Researcher: The surface this minibinder covers is a largely hydrophobic patch of helices and strands, with polar edges, on a Tudor domain-containing protein from Attini ants.

The target sequence is MAVRVVKVDSSTMFWVQLKTGSEDLQDLLEELTRRMTRRGHMLHHPDHIVVGELVAIHENRGWQRGIITDVNGDGTVAISLRDWGCNVERRLFEVYILEDRFCQLKWQGIPCRLAHTAPFSGPSWPRKARDLTRFLINQQEGRMSILRTIKNEAALIKLEIRSGGDAREYHQIDMKETLIILGYAQQ

The starting binder is MEKAIRQVKALVKFFNKRLKEFKKFIDDSDDDDDDDKAKLIEFTDMYDDLKKLLAQLQRKRRS

Predicted structure:
């Protein structure tokens, strides 16, 4: 499957989007942004702020859809932007109703774990390994092979990154082998 | 041995591409971020080590 890496949490944990879904997500977010910025339209806050509520929020360069994951006692909420694998916190006045038409597209972010890959030593990846992994793959295109999926959890995958210019002259680089070559992983 | 050399060659090319992109990002930025400059030094050192590994593998093949 052709993918783009949209967030790197560690050397073995990251979020991808399928390339086949990229136009649908772009169209949805452009339409959402037009809806939320139309002059003369009133924006409405949800009647009920509860965990699991789908919401619209402004994030950086546009409007995004999210799901409330926690309602804090200080007038803020935690929101998961599940198209991107990002989590944010917002005040209640920054949270708006997400109309049903924007809820129909499935979440485009896929949480992934790199299969059969462990740190060379210790129970966790050193910061340098995470920084290297972000440097190499964040916002880069690749190919994902799913070994298994666990319901409501990450997909267990093999990830290959392209190292060439055009498709006829490029090489596939296995991400597990990269971490091994660079001395950060053992099998 | 030929497979390992091909894999490391591909990684050297990819790493170099990412370094060029990162250096351009830093050069184009109006923000003088010391953390990014430190990362560039670190990644350049890793790239140099990777090139040394490739040279070692190529010497082993010839012997």
């Amino acid at each position: 499957m052709a993918v783009r890496v949209v967030k790197v949490d560690s050397s073995t944990m990251f979020w991808v989007q399928l390339k086949t879904g990229s136009e649908d997500l772009q169209d949805l977010l452009e339409e959402l942004t037009r809806r939320m910025t139309r002059r003369g339209h009133m924006l409405h806050h949800p009647d009920h702020i509860v965990v699991g509520e789908l919401v619209a929020i402004h994030e950086n360069r546009g409007w995004q859809r999210g799901i409330i994951t926690d309602v804090n006692g200080d007038g803020t909420v935690a929101i998961s932007l599940r198209d991107w694998g990002c989590n944010v916190e917002r005040r209640l006045f920054e949270v708006y109703i997400l109309e049903d038409r924007f809820c129909q597209l499935k979440w485009q972010g896929i949480p992934c774990r790199l299969a059969h890959t462990a740190p060379f030593s210790g129970p966790s990846w050193p910061r340098k390994a995470r920084d290297l992994t972000r440097f190499l793959i964040n916002q880069q295109e690749g190919r994902m092979s799913i070994l298994r999926t666990i319901k409501n959890e990450a997909a267990l995958i093999k990830l290959e990154i392209r190292s060439g210019g055009d498709a006829r002259e490029y090489h596939q680089i296995d991400m597990k082998e990269t971490l091994i070559i660079l001395g950060y992983a053992q099998q | 041995m030929e497979k390992a050399i091909r894999q490391v060659k591909a990684l050297v090319k990819f790493f170099n591409k990412r370094l060029k992109e990162f250096k351009k990002f830093i050069d184009d930025s109006d923000d003088d971020d010391d953390d990014d400059k430190a990362k560039l030094i670190e990644f350049t050192d890793m790239y140099d080590d990777l090139k040394k590994l490739l040279a070692q593998l190529q010497r082993k093949r010839r012997s």

How do the two fit together?

Modeller: All the structures and outcomes here are computed predictions, with no experimental test behind them. The binder has 63 residues, so any higher number belongs to the target. Its first helix lays F15, R18, L19 and F22 around the target's F135 and L136, while A10, L11 and F14 reach toward I173, I181 and their neighbours. The second helix sets F43 against D131, L132 and F135.

Researcher: What does F43->H do?

Modeller: Predicted affinity decreases. Histidine keeps the contact with F135 but loses D131 and L132, although binder M46 picks up L182. A smaller, more polar ring probably covers this surface less well. The starting design remains the running best.

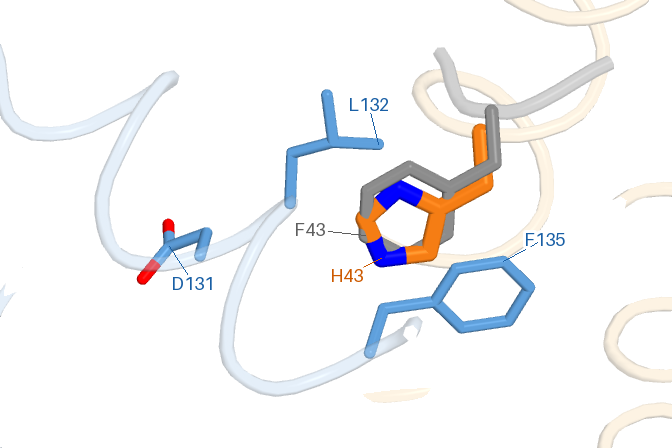
F43->H beside target D131, L132 and F135, with the old side chain gray, the new one orange and target residues blue. Here and below, any dashes link polar atoms that lie close in one sampled model; the text goes by what most predictions agree on, which may be fewer bonds.

Researcher: And F14->L together with R62->A?

Modeller: Predicted affinity increases, and this mutant becomes the running best, carrying both edits forward. Leucine still meets L136, S163 and I173, but not I161. Binder F15 gains L182, and R18 trades a hydrogen bond to the F135 backbone for one to Q140. The smaller side chain may let the helix settle differently. Position 62 has no lasting target contact either way, but the two edits cannot be separated.

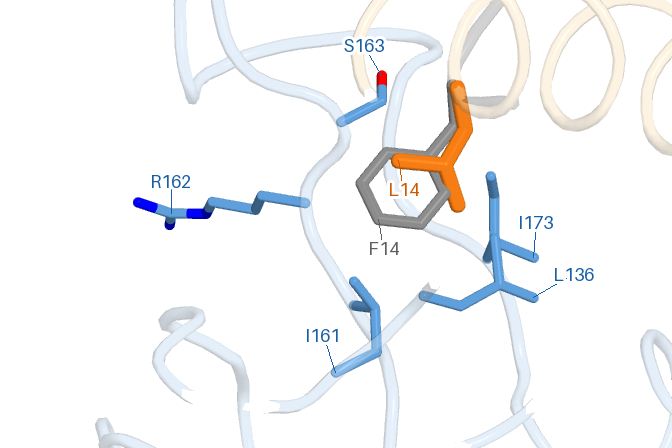
F14->L with target L136, I161, R162, S163 and I173.

Researcher: What about E21->L?

Modeller: It decreases predicted affinity. The glutamate, on the first helix, only grazes Q140, and leucine finds no stable partner. A hydrophobic group may be poorly suited to this polar edge, though the contacts explain little.

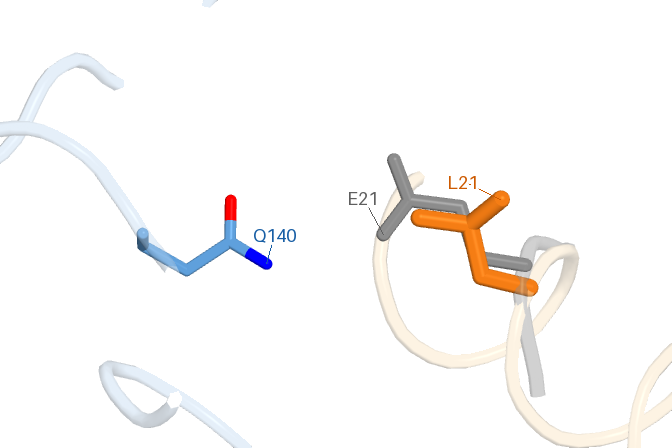
E21->L near target Q140.

Researcher: How does L19->Q fare?

Modeller: Here predicted affinity decreases. Leucine rests against the F135 ring, whereas glutamine hardly reaches it. The likely cost is a lost hydrophobic contact, with no hydrogen bond to the target in exchange.

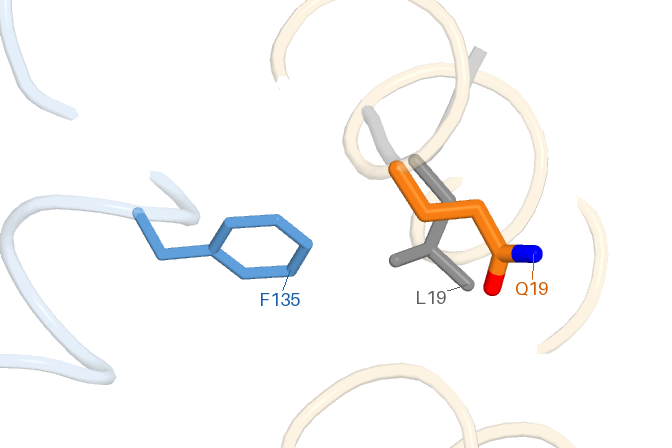
L19->Q beside target F135.

Researcher: What happens with K17->H?

Modeller: Predicted affinity is essentially unchanged. Both side chains lie against G164, suggesting that this contact does not need lysine's charge. The running best keeps K17.

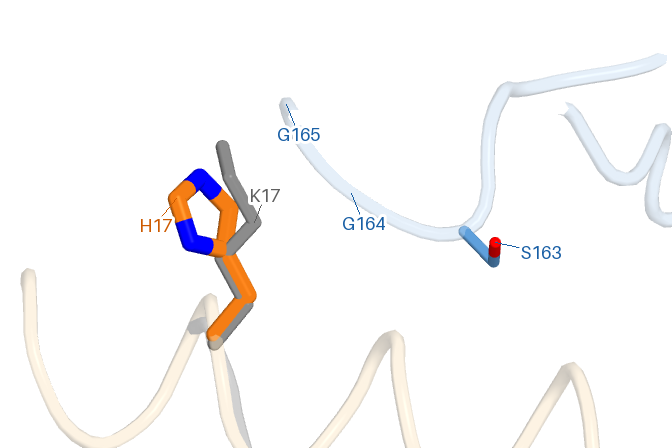
K17->H with target S163, G164 and G165.

Researcher: And R18->F?

Modeller: Predicted affinity decreases sharply. Arginine lies along F135, L136 and Q140, and hydrogen-bonds to Q140 and the L136 backbone. Phenylalanine's side chain cannot make those bonds, and its rigid ring may fit badly. The mutant has no reliably predicted placement, so its contacts cannot be described.

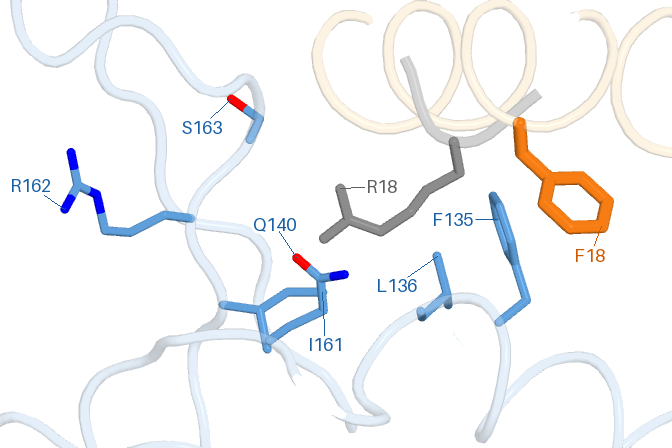
R18->F with target F135, L136, Q140 and I161 to S163.

Researcher: What comes of K17->G with F43->G?

Modeller: There is a large decrease in predicted affinity. Position 17 loses G164, and position 43 retains only a faint touch on F135. Contacts shift elsewhere too, with binder F15 losing L182 and R18 losing its close fit against L136. Stripping away the ring probably matters, but glycines also tend to destabilize helices, so either edit could contribute.

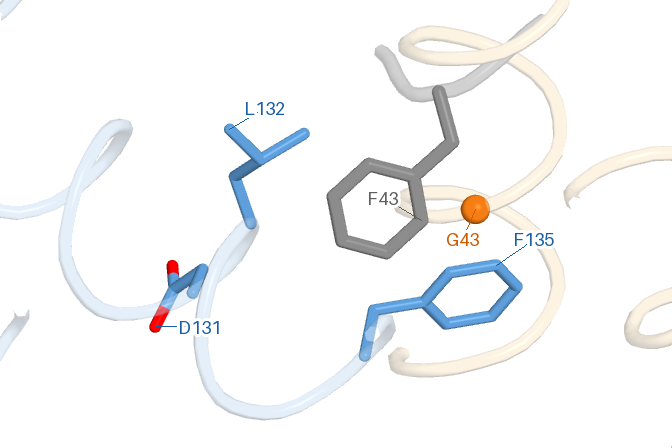
F43->G with target D131, L132 and F135.

Researcher: What about F15->V and K39->Y?

Modeller: The pair decreases predicted affinity. F15 spans L132, F135, L136 and L182, while valine merely brushes F135 and L136. On the second helix, tyrosine turns a marginal contact with D131 into a closer one with a hydrogen bond. Any benefit is plausibly outweighed by the space left at the hydrophobic centre, especially as binder F22 also loses F135.

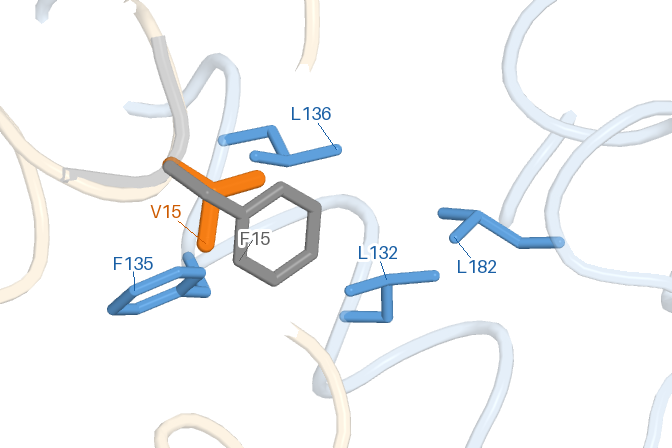
F15->V with target L132, F135, L136 and L182.

Researcher: How does R18->N with F22->M compare?

Modeller: Predicted affinity decreases relative to the running best. Asparagine touches F135 and hydrogen-bonds to its backbone, but no longer reaches L136 or Q140. Methionine preserves position 22's contact with F135, and binder K39 gains a salt bridge to D131. The shorter reach at 18 is a likely cause, though F22->M may share in it.

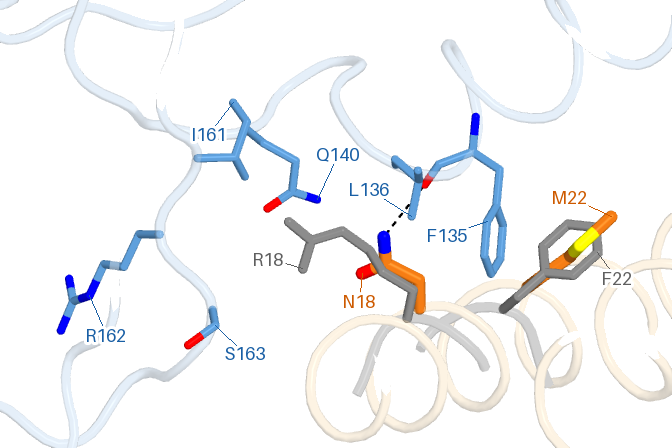
R18->N and F22->M with target F135, L136, Q140 and I161 to S163.

Researcher: And K17->S with L19->W?

Modeller: Together they decrease predicted affinity steeply. Serine loses G164, and tryptophan, despite its size, makes only glancing contact with F135. Considering L19->Q as well, position 19 seems to need a suitable shape as much as hydrophobicity, but the serine's share is unknown.

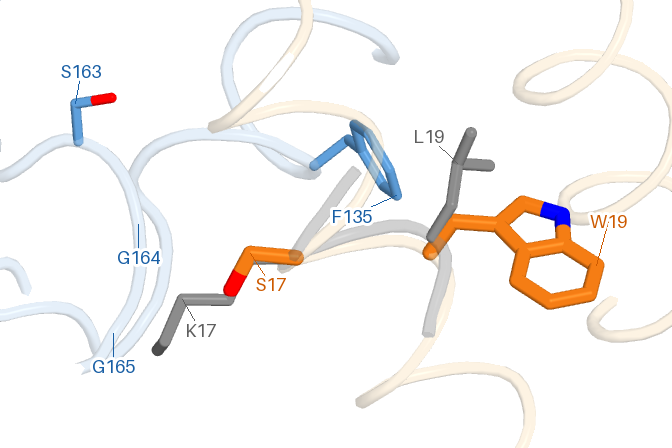
K17->S and L19->W with target F135, S163, G164 and G165.

Researcher: What do A10->V and R18->T do?

Modeller: This mutant shows a large decrease in predicted affinity. Valine keeps I173 and adds H171, but threonine holds only F135, giving up L136, Q140 and the hydrogen bonds. That fits a need for reach at 18. Both new residues also branch close to the backbone, which could strain the first helix.

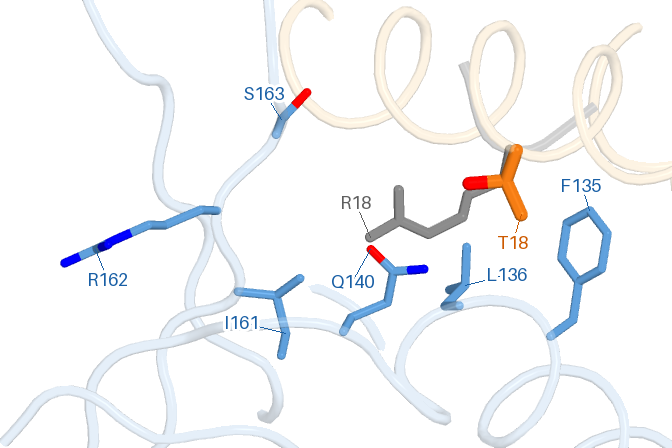
R18->T with target F135, L136, Q140 and I161 to S163.

Researcher: What about K39->E with F43->W?

Modeller: Predicted affinity decreases. Tryptophan meets D131, L132 and F135 just as phenylalanine does, while glutamate loses the lysine's light contact with D131. A negative charge near that aspartate may be unfavorable, or the larger ring may fit less well; the contacts do not decide between them.

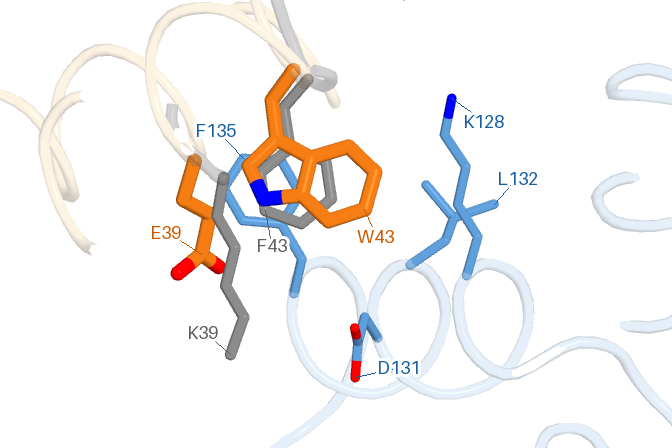
F43->W and K39->E with target K128, D131, L132 and F135.

Researcher: And R18->M alone?

Modeller: That decreases predicted affinity. Methionine still lies along F135, L136 and Q140, but the hydrogen bonds to Q140 and the L136 backbone disappear. As a single edit, it suggests that arginine's charged, hydrogen-bonding tip contributes something that length alone cannot supply.

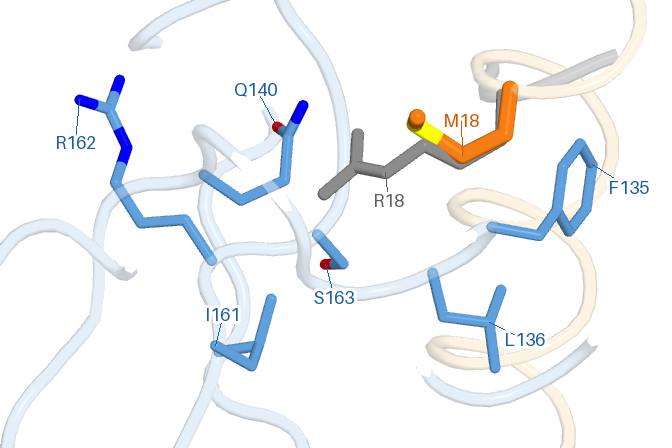
R18->M with target F135, L136, Q140 and I161 to S163.

Researcher: How do K39->T and M46->Q fare?

Modeller: With these, predicted affinity decreases. Threonine loses touch with D131. Glutamine, on the second helix, exchanges methionine's contact with Y184 for L132 and L182. Placing an amide against leucines may be costly, but neither edit is isolated.

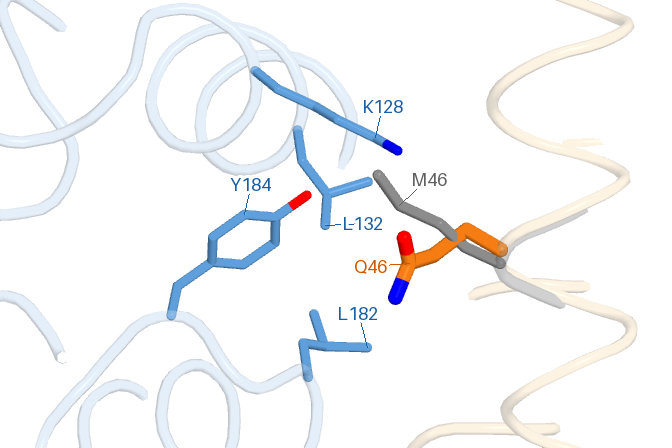
M46->Q with target K128, L132, L182 and Y184.

Researcher: What does M46->T do?

Modeller: Predicted affinity increases, making this the running best. Threonine leaves Y184 and sits against L132. The glutamine mutant also reaches L132, so that contact alone is no explanation. A compact side chain may simply fit better here.

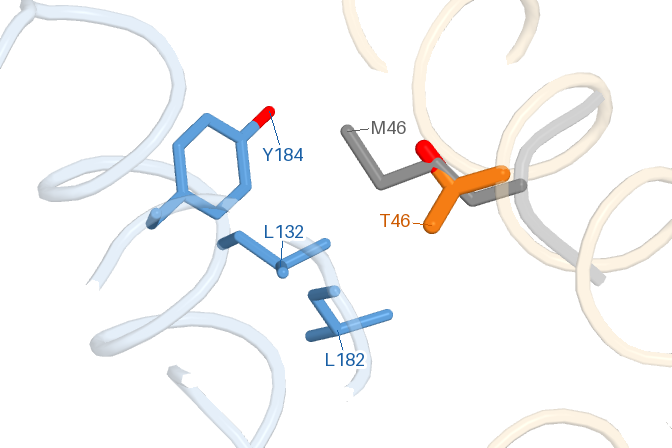
M46->T with target L132, L182 and Y184.

Researcher: Which design is best overall?

Modeller: The one carrying F14->L, M46->T and R62->A. Its predicted affinity is increased over the start, and its interface is modelled with confidence.

Its sequence is MEKAIRQVKALVKLFNKRLKEFKKFIDDSDDDDDDDKAKLIEFTDTYDDLKKLLAQLQRKRAS

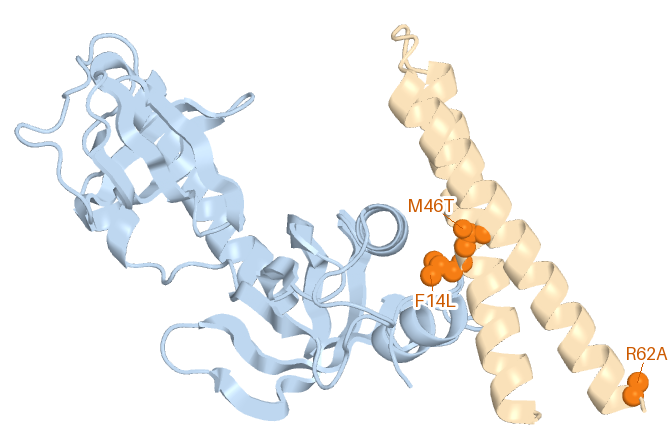
The whole final complex, with the target pale blue, the binder pale orange and side chains that differ from the start as orange spheres.

Researcher: So what does this target want from a binder?

Modeller: The predictions favor close hydrophobic cover of the target's L132, F135 and L136, using phenylalanine at binder positions 15 and 43 and leucine at 19, with F22 alongside. At 18 they favor arginine, long enough to lie across the patch and hydrogen-bond to Q140 and the L136 backbone. Threonine is preferred to methionine at 46, and leucine appears to suit 14, although it only appears together with R62->A. Binder L11 extends the interface over T178, I181 and L182, and E42 forms a salt bridge with R127 at the edge.

The predictions argue against replacing R18, making 19 or 43 more polar, or putting leucine at 21. Less certainly, since these edits come in pairs, they also argue against shrinking 15, placing tryptophan at 19 or 43, and putting glycines in the helices.